Reading a Nanobody Interface on a Phage-Related Integrase

The target is a phage-related integrase from Burkholderiales, and the chain shown may be only one of its domains. Integrases of this kind splice phage DNA into a host genome. The binder is a nanobody, a single antibody domain that reaches its target mainly through three loops, CDR1, CDR2 and CDR3. Residue numbers simply count along each chain as shown, not by an antibody numbering scheme.

Target sequence: MALMSTMCNYWIRWGLIKANPFVGMMQNKAEKDVRAIERHQVLRFYVWSLRQDQAYRTMGVAAMFCYLTGFRAAEVRPYHMGGLTDEGVKVIAAKRKKGEAQTVKLRHWSPRLRAVVERAKRDRQTESLFLFPNRKGQMYSKSGWASVWQDAMYAFIGARDPEIAKEQEVKKMREAAQRIANRINRPVKGGMETMLTKHPDYFSLQDIRPAAITTKLTNRDADAYDFAAHSNPSATHRHYDRRKVKTASATE

Starting nanobody sequence: QVKLQESGGGLVQPGESLTLSCAVSVRLDDVYPVGWYRQAPGKQREMVASILTDGSAVYLDSVKGRFTVSRDNTKNTVKLQMNSLKPEDTAIYYCNAYVWVDDDIEQYWGQGTQVTVSS

Predicted structure:
Amino acid sequence: MALMSTMCNYWIRWGLIKANPFVGMMQNKAEKDVRAIERHQVLRFYVWSLRQDQAYRTMGVAAMFCYLTGFRAAEVRPYHMGGLTDEGVKVIAAKRKKGEAQTVKLRHWSPRLRAVVERAKRDRQTESLFLFPNRKGQMYSKSGWASVWQDAMYAFIGARDPEIAKEQEVKKMREAAQRIANRINRPVKGGMETMLTKHPDYFSLQDIRPAAITTKLTNRDADAYDFAAHSNPSATHRHYDRRKVKTASATE
Amino acid sequence: QVKLQESGGGLVQPGESLTLSCAVSVRLDDVYPVGWYRQAPGKQREMVASILTDGSAVYLDSVKGRFTVSRDNTKNTVKLQMNSLKPEDTAIYYCNAYVWVDDDIEQYWGQGTQVTVSS
Repeated sequence: MALMSTMCNYWIRWGLIKANPFVGMMQNKAEKDVRAIERHQVLRFYVWSLRQDQAYRTMGVAAMFCYLTGFRAAEVRPYHMGGLTDEGVKVIAAKRKKGEAQTVKLRHWSPRLRAVVERAKRDRQTESLFLFPNRKGQMYSKSGWASVWQDAMYAFIGARDPEIAKEQEVKKMREAAQRIANRINRPVKGGMETMLTKHPDYFSLQDIRPAAITTKLTNRDADAYDFAAHSNPSATHRHYDRRKVKTASATE
Repeated sequence: QVKLQESGGGLVQPGESLTLSCAVSVRLDDVYPVGWYRQAPGKQREMVASILTDGSAVYLDSVKGRFTVSRDNTKNTVKLQMNSLKPEDTAIYYCNAYVWVDDDIEQYWGQGTQVTVSS
């Protein structure tokens, strides 16, 4: 019963019911550090990105792919073209512990998942191993991926929030000063506090998978457990001598 | 820390075959994809073939049907069977592996092996 009580509290906080007996305790200022992003926030960023240059568009397309599949952020950046199959999209999950069998996660095609994947393929100018390559057809580095995400979020939010746009200008000025300081071996002192990551409209790629899982749970989909793809092997997959396979439908 | 050692390059006539081999210093089960790139003089390095741990493979369009990538987990090797070789296949061939390190992925390269297809 303790697990059910915890699950119910989570669902109440995510607004699964209109009448919430705890409304008075959470009034006025919902705690922003609880990462309850919703489908419409991902979709809004995706749609905005489609009108942007390739790097920002890649971030939006990758975000929607992450939402539809529920794959981890770390699995999206290096997504290999060999994962695209007639049945859907698959990823071989990173090992969790030494000696642990790898898990294969498969998501069946949906019309939206296919559309997003086809857009990602069209955006590629040359052949690449990766679904989301950089302009040279290579895998983004982790830092380069994160930097482009931050810049895309500055652009996305800054168009509607002058304080975020101003912060981006200050950040660019500090980076220019740092390049000059490095060239003369005189480092610039002091860090810059940022409002970006505290903004209500900000989210990270890592926030998307929990939102996708919440969608499956909210819709009470029978495959929600397999969609989450945890370490517990399915009995139906134990005849898979070297691999464990987790299958689910994509989110809507 | 991950070491890749290619072998099997050489000089051949058009239409002949070669098999390249890549010895990997870690268990292949711990590697995301392993594959082959090539670089001809004056050109950018391009992908040739890559194989996932479940045997799923991706090929450059111009080598499909002629080249086959395969893996042997017990020998920790990845092979590239190259049939019907053409002069345009002349290049240095590099083994390439992506390895999960903590919560990220890192790329490793071998030293390369020369393949020359000459008339």

The site on the target mixes two kinds of surface. Arg72, Arg77, Lys90, Lys95 and Lys142 supply positive charge, while Met81, Ile92, Leu129, Phe130 and Met139 offer nonpolar area. His80 sits among them, within reach of several binder residues. Every structure and every outcome below is computed by a prediction model, and no experiment has confirmed any of them.

Each design changes one or two residues of the best design so far, which at first is the starting nanobody.

1. What is the binding outcome of threonine in place of Asp30 together with lysine in place of Pro33, both in CDR1? Prediction: A reduction, and a large one, so the starting nanobody remains the best design so far. Before the change, Asp30 forms a salt bridge with the target's Lys95 and Pro33 packs against His80. Afterward, the model cannot place either new side chain with confidence. Lysine may suit position 33 poorly because it brings a charge to a spot where a compact nonpolar residue sat, but the two substitutions are not separated.

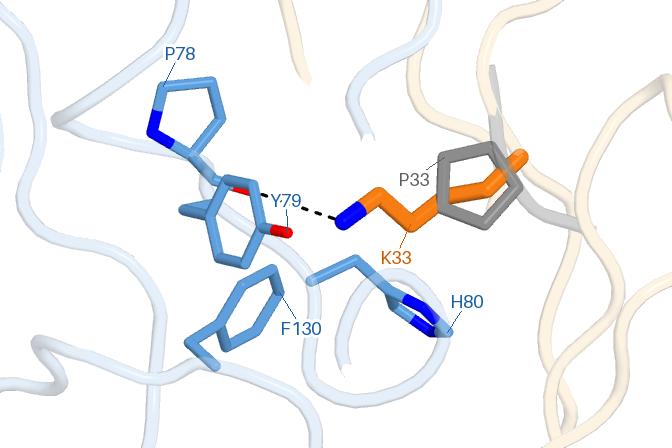
Lysine in place of the binder's Pro33, with the target's Pro78, Tyr79, His80 and Phe130; the old side chain is gray, the new one orange and the target's residues blue. In every panel, a dashed line is a polar contact in that particular model; a bond that most other predictions lack is treated as absent in the text.

2. Is the variant with glutamate in place of Tyr32 (CDR1) and tyrosine in place of Ser56 (CDR2) worth synthesizing if the goal is tighter binding? Prediction: No, it probably binds far worse, and neither substitution is kept. Tyr32 packs on the target's Pro78 and His80 and hydrogen-bonds to the backbone of both. Ser56 hydrogen-bonds to Lys90. With both replaced, neither contact can be modelled reliably. One plausible factor is that glutamate has no aromatic ring to lay against Pro78 and His80, though the pair is tested only together.

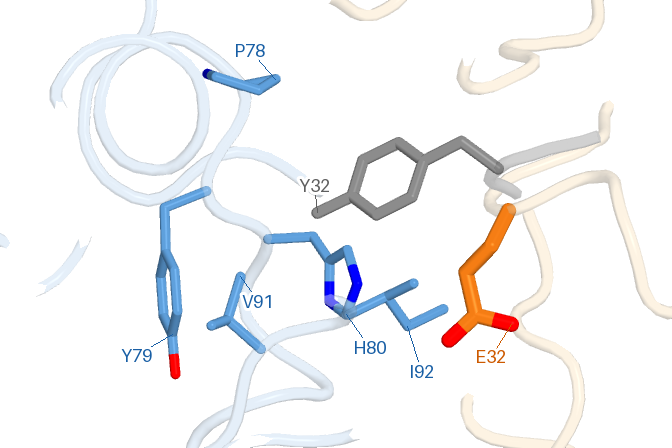
Glutamate in place of the binder's Tyr32, with the target's Pro78, Tyr79, His80, Val91 and Ile92.

3. Would glycine in place of Ser50 and alanine in place of Asp54, both in CDR2, help or hurt the interaction with the target? Prediction: Hurt, plainly, and the best design so far stands. Ser50 starts with a hydrogen bond to His80 and packing on Leu129, of which glycine keeps only a faint touch on Leu129. Asp54 starts with a salt bridge to Lys90 and packing on Ile92, and alanine holds no steady contact. Hydrogen bonds from Asp29 and Tyr32 also vanish, while Met47 gains packing on Glu127. A likely reason is that the new residues lack the polar and charged groups that made these bonds, but the share of each is unknown.

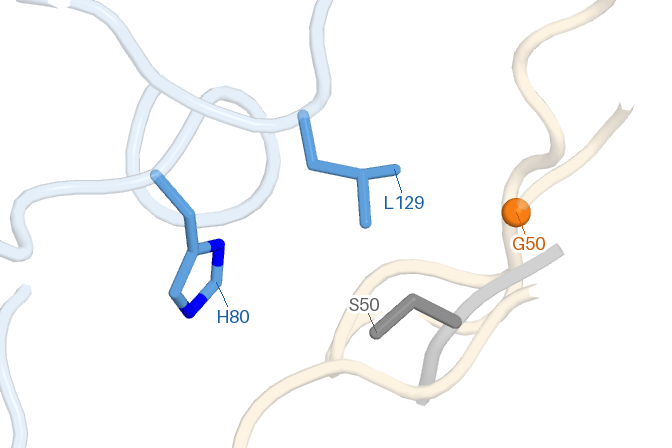
Glycine in place of the binder's Ser50, with the target's His80 and Leu129.

4. Should the variant with valine in place of Thr53, in CDR2, be considered a downgrade from the best design so far? Prediction: No, essentially a lateral move, so Thr53 stays for now. Threonine hydrogen-bonds to the target's Gln102 and Arg243. Valine gives those bonds up and packs on Ile92 and Arg243 instead, and Asp29 loses its backbone hydrogen bond to Gln102. Nonpolar contact with Ile92 perhaps makes up for the lost polar contacts.

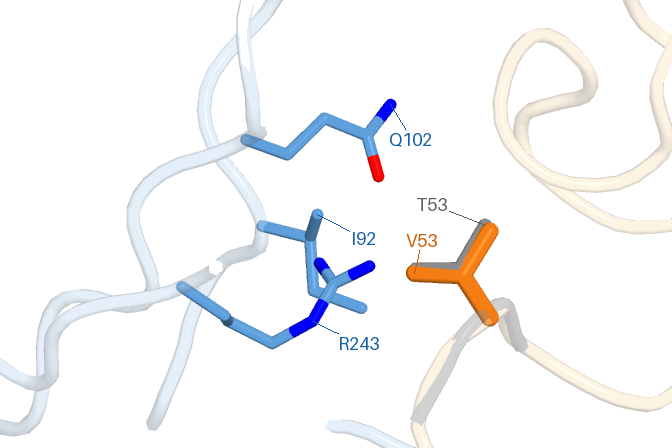
Valine in place of the binder's Thr53, with the target's Ile92, Gln102 and Arg243.

5. For binding to the target, is the variant with leucine in place of Tyr98, in CDR3, an upgrade or a downgrade? Prediction: An upgrade. Leu98 is carried forward in the new best design so far. The partners do not change: tyrosine and leucine both pack on the target's Phe130 and Met139. Elsewhere, Tyr32 loses its hydrogen bond to the backbone of Pro78. Leucine is wholly nonpolar, which may suit these two nonpolar neighbors better than a ring carrying a hydroxyl, but the contact list alone does not prove it.

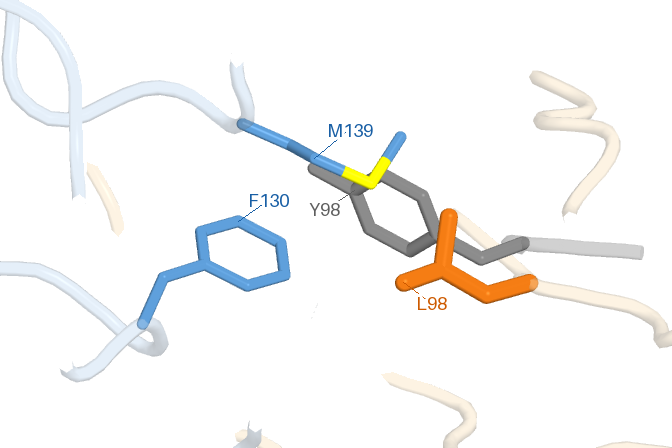
Leucine in place of the binder's Tyr98, with the target's Phe130 and Met139.

6. Is serine in place of Asp29 (CDR1), joined with valine in place of Ile105 (CDR3), likely to hurt the interaction with the target? Prediction: No, the interaction probably stays about the same, and the substitutions are not adopted. Asp29 only grazes Arg96 and Gln102, and serine still grazes Gln102. Ile105 and its replacement both pack on Pro78 and Met139, as might be expected of two similar nonpolar side chains. Asp30 picks up a salt bridge with Lys95, without a clear overall gain.

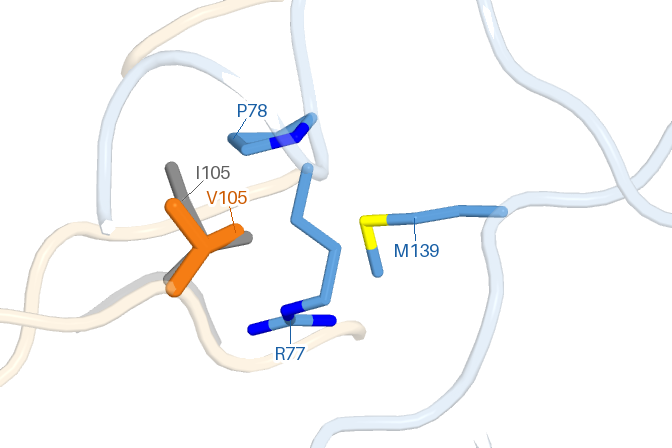
Valine in place of the binder's Ile105, with the target's Arg77, Pro78 and Met139.

7. What is the binding outcome of threonine in place of Tyr32 (CDR1) plus tyrosine in place of Val58 (CDR2)? Prediction: A reduction, so the design with Leu98 remains the best so far. Tyr32 packs on Pro78 and His80 and hydrogen-bonds to the backbone of His80, whereas threonine only brushes Ile92 and Gln102. Val58 packs on His80, Met81 and Leu129, and tyrosine drops His80 from that set. Leu52 also loses Gly82. Both substitutions cost contact with His80, which may be the shared weakness, though neither can be blamed alone.

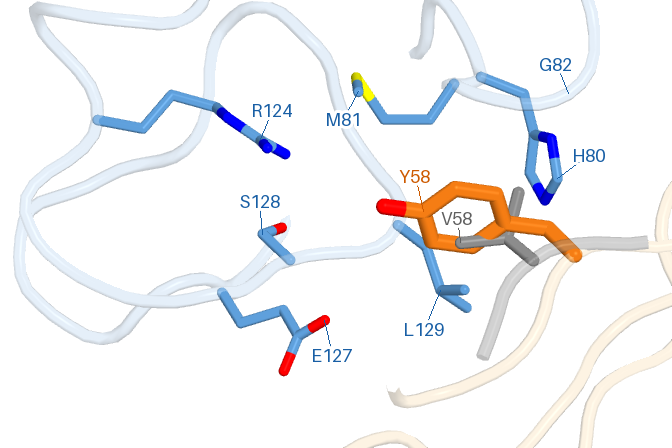
Tyrosine in place of the binder's Val58, with the target's His80, Met81, Gly82, Arg124, Glu127, Ser128 and Leu129.

8. Is the variant with lysine in place of Arg27, in CDR1, worth synthesizing if the goal is tighter binding? Prediction: Probably not; binding looks about unchanged, and Arg27 stays. Arginine makes only marginal contact with the target's Gly99, and lysine makes no lasting contact at all. Asp103 gains a salt bridge with Lys95, yet no clear benefit follows. With so little contact at position 27 to begin with, a small effect is unsurprising.

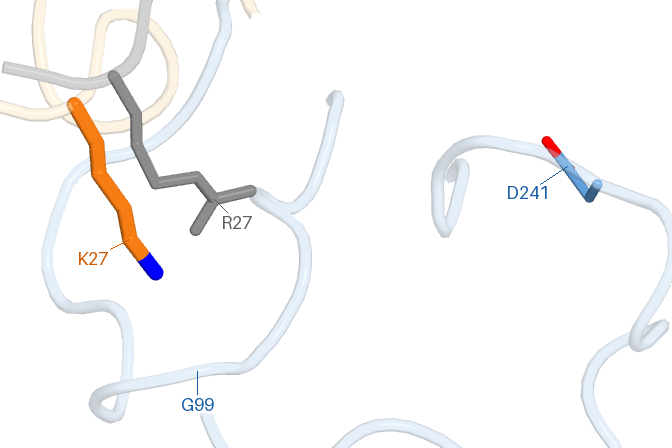
Lysine in place of the binder's Arg27, with the target's Gly99 and Asp241.

9. Would histidine in place of Asp102 and asparagine in place of Asp104, both in CDR3, help or hurt the interaction with the target? Prediction: Neither, really, and both aspartates are retained. Asp102 has no stable partner, and histidine adds only a glancing touch on Lys95. Asp104 forms salt bridges with Arg77 and Lys142. Asparagine, which is uncharged, keeps a hydrogen bond to Lys142 but loses Arg77. That remaining polar contact may be enough to hold the prediction level.

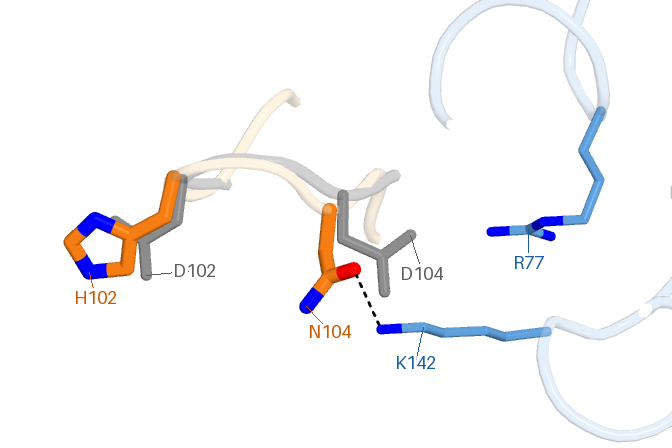
Asparagine in place of the binder's Asp104 and histidine in place of Asp102, with the target's Arg77 and Lys142.

10. Should the variant with threonine in place of Val58 (CDR2) and glutamate in place of Asp104 (CDR3) be considered a downgrade from the best design so far? Prediction: Yes, a severe downgrade, and it is set aside. Val58 gives up its packing on His80, Met81 and Leu129 for a hydrogen bond to the backbone of Gly82. Glutamate keeps Lys142 but loses the salt bridge with Arg77. Leu52 loses its packing on His80, and Asp61 loses its contacts with Glu127. Threonine's more polar side chain may fit this nonpolar pocket less well, but the pair leaves the cause open.

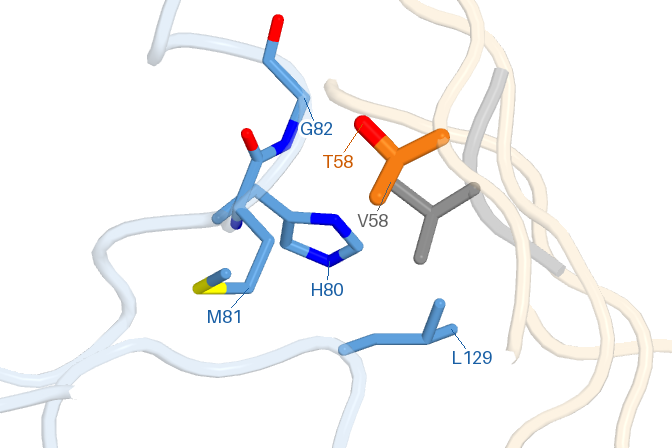
Threonine in place of the binder's Val58, with the target's His80, Met81, Gly82 and Leu129.

11. For binding to the target, is the variant with proline in place of Leu98, in CDR3, an upgrade or a downgrade? Prediction: A downgrade, and a large one, so Leu98 holds its place. Leucine packs on both Phe130 and Met139, while proline reaches only Met139. This substitution stands alone, so the predicted loss belongs to it. Proline also stiffens the backbone, which may keep the loop from settling as before.

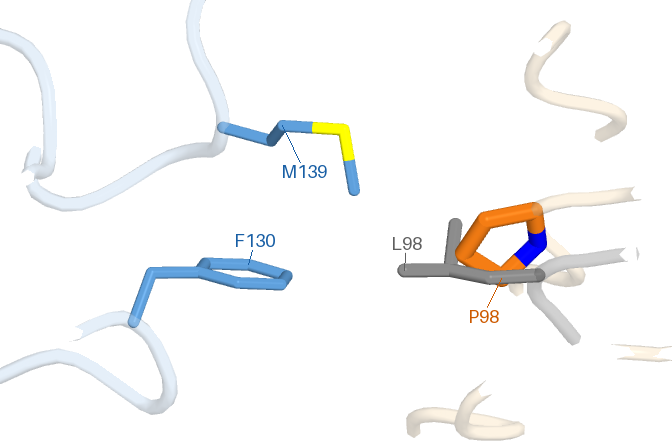
Proline in place of the binder's Leu98, with the target's Phe130 and Met139.

12. Is proline in place of Arg27, combined with asparagine in place of Asp30, both in CDR1, likely to hurt the interaction with the target? Prediction: No, the interaction probably stays about the same, and the pair is not carried forward. Arg27 barely meets Gly99, and proline meets nothing steadily. Asp30 forms a salt bridge with Arg96 in this design, and asparagine replaces it with a hydrogen bond to the same residue. Keeping a polar link to Arg96 may soften the loss of charge.

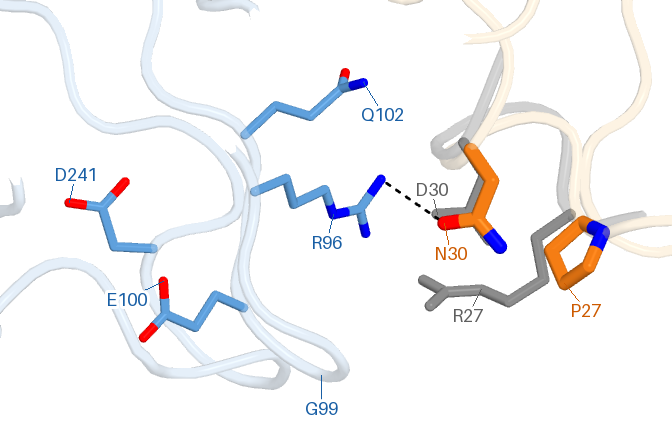
Asparagine in place of the binder's Asp30 and proline in place of Arg27, with the target's Arg96, Gly99, Glu100, Gln102 and Asp241.

13. What is the binding outcome of methionine in place of Trp100, in CDR3? Prediction: A reduction, and a large one, so Trp100 stays. Tryptophan packs on the target's Ala74, Glu75, Pro78 and Ala94. Methionine keeps only Ala94. Both residues are largely nonpolar, so the likely difference is size: tryptophan's broad aromatic surface can cover several neighbors at once. As a single substitution, this one isolates the position.

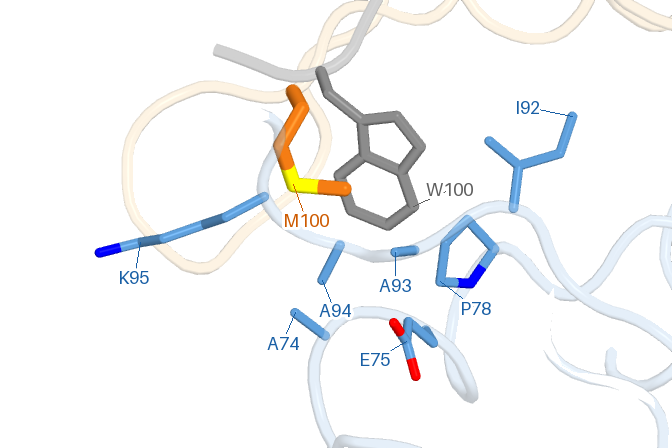
Methionine in place of the binder's Trp100, with the target's Ala74, Glu75, Pro78, Ile92, Ala93, Ala94 and Lys95.

14. Is the variant with tyrosine in place of Leu98 and aspartate in place of Trp100, both in CDR3, worth synthesizing if the goal is tighter binding? Prediction: No, it probably binds far worse, and the best design so far is unchanged. Leu98's packing on Phe130 and Met139 and Trp100's wide contact both give way to side chains the model cannot position reliably. Tyrosine at 98 is what the starting nanobody carries, so the small, charged aspartate is the stronger suspect, though this pair does not settle it.

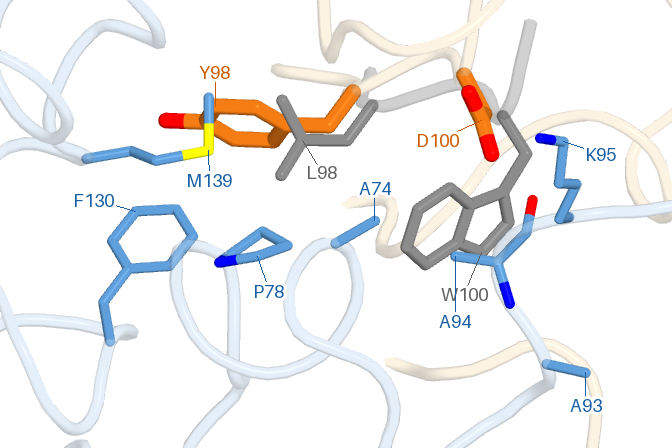
Aspartate in place of the binder's Trp100 and tyrosine in place of Leu98, with the target's Ala74, Pro78, Ala93, Ala94, Lys95, Phe130 and Met139.

15. Would asparagine in place of Asp29, in CDR1, help or hurt the interaction with the target? Prediction: Neither, really, and Asp29 is kept. Aspartate skims Arg96 and Gln102, and asparagine skims Gln102 alone. Thr53 loses its hydrogen bond to Gln102, with no clear cost. The side chain does little at the interface either way, which fits the flat result.

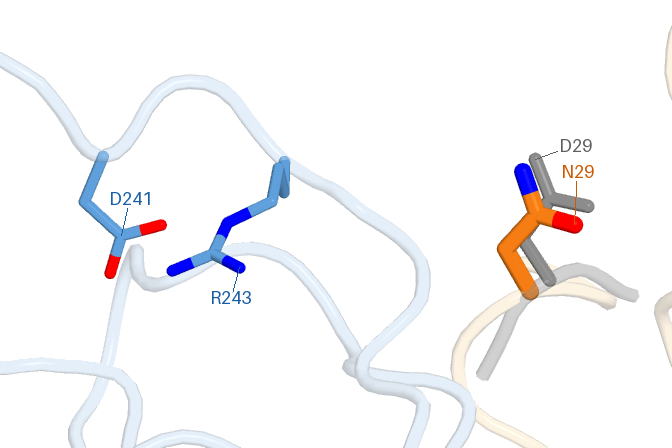
Asparagine in place of the binder's Asp29, with the target's Asp241 and Arg243.

16. Should the variant with alanine in place of Pro33 (CDR1) and valine in place of Thr53 (CDR2) be considered a downgrade from the best design so far? Prediction: No, an upgrade. Ala33 and Val53 join Leu98 in the new best design so far. Pro33's packing on His80 shrinks to a light touch. Thr53 trades its hydrogen bond to Gln102 for valine's packing on Ile92. Asp30 gains a salt bridge with Lys95, and Asp54 gains packing on Ile92, while Arg27 ends up near Lys95, a like charge. Added nonpolar contact around Ile92 may help, but valine alone was neutral in the earlier background, so the credit cannot be divided.

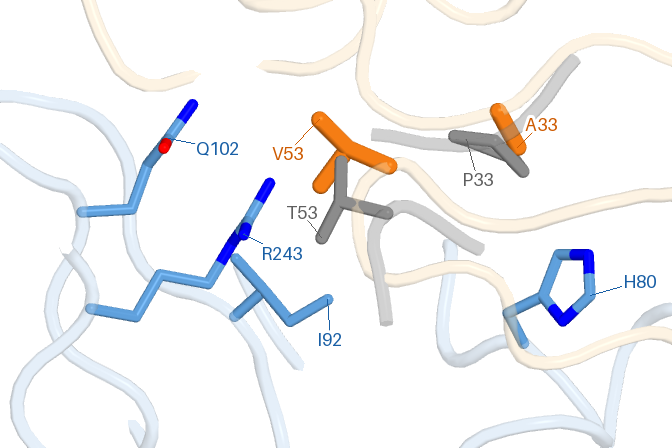
Valine in place of the binder's Thr53 and alanine in place of Pro33, with the target's His80, Ile92, Gln102 and Arg243.

17. For binding to the target, is the variant with asparagine in place of Ser50 (CDR2) and glycine in place of Leu98 (CDR3) an upgrade or a downgrade? Prediction: A downgrade, by a wide margin, and neither substitution is kept. Asparagine preserves the hydrogen bond to His80 and the packing on Leu129, and even adds packing on His80. Glycine, with no side chain to speak of, loses both Phe130 and Met139. Asp61 also stops packing on Glu127. The lost nonpolar contact at 98 is the likelier cause, though the pair does not prove it.

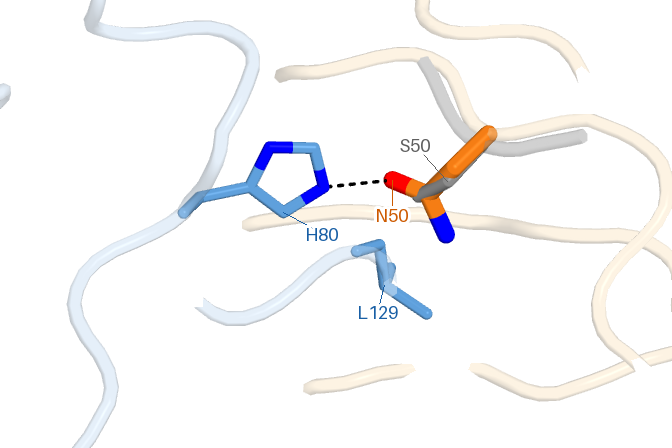
Asparagine in place of the binder's Ser50, with the target's His80 and Leu129.

The best design overall is therefore the one from paragraph 16, which differs from the starting nanobody by Ala33, Val53 and Leu98. It is predicted to bind far better than the start, and its modelled interface is a confident one.

Final nanobody sequence: QVKLQESGGGLVQPGESLTLSCAVSVRLDDVYAVGWYRQAPGKQREMVASILVDGSAVYLDSVKGRFTVSRDNTKNTVKLQMNSLKPEDTAIYYCNALVWVDDDIEQYWGQGTQVTVSS

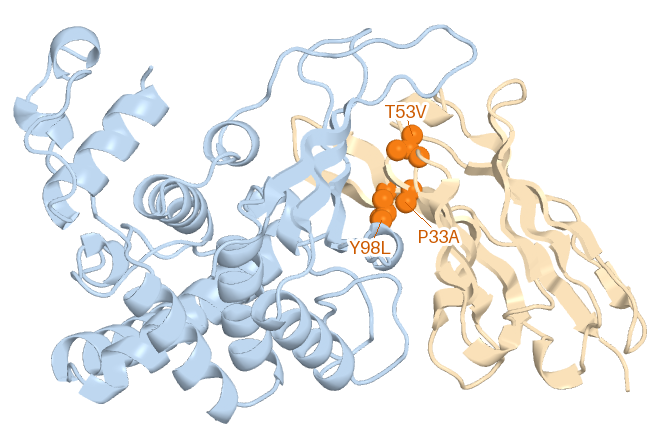
The whole final complex, with the target in pale blue, the binder in pale orange and the side chains that differ from the start shown as orange spheres.

What does this target want from a binder? The predictions favor a nonpolar anchor in CDR3 above all. Position 100 calls for a large aromatic: tryptophan serves, and methionine alone costs a great deal. Position 98 wants a nonpolar side chain that reaches Phe130 and Met139. Leucine is favored over tyrosine, proline is strongly disfavored, and glycine fails in a pair.

Around His80, the predictions favor keeping Tyr32, Ser50 and Val58. Every replacement tried at Tyr32 and Val58 sits in a losing pair, so their individual weight is uncertain. At 50, glycine and asparagine also appear only in losing pairs, and asparagine keeps its contacts. Acidic Asp54 suits Lys90, though its loss is tested only alongside another change. At 104, asparagine is tolerated in one pair, while glutamate appears in a poor one.

Positions 27, 29 and 30 look forgiving of several changes, and valine can stand in for Ile105. Valine at 53 is acceptable alone and part of a gain beside alanine at 33, where lysine belongs to a failed pair. What to avoid, on these predictions, is shrinking or stiffening the CDR3 anchor, and trading away the contacts around His80.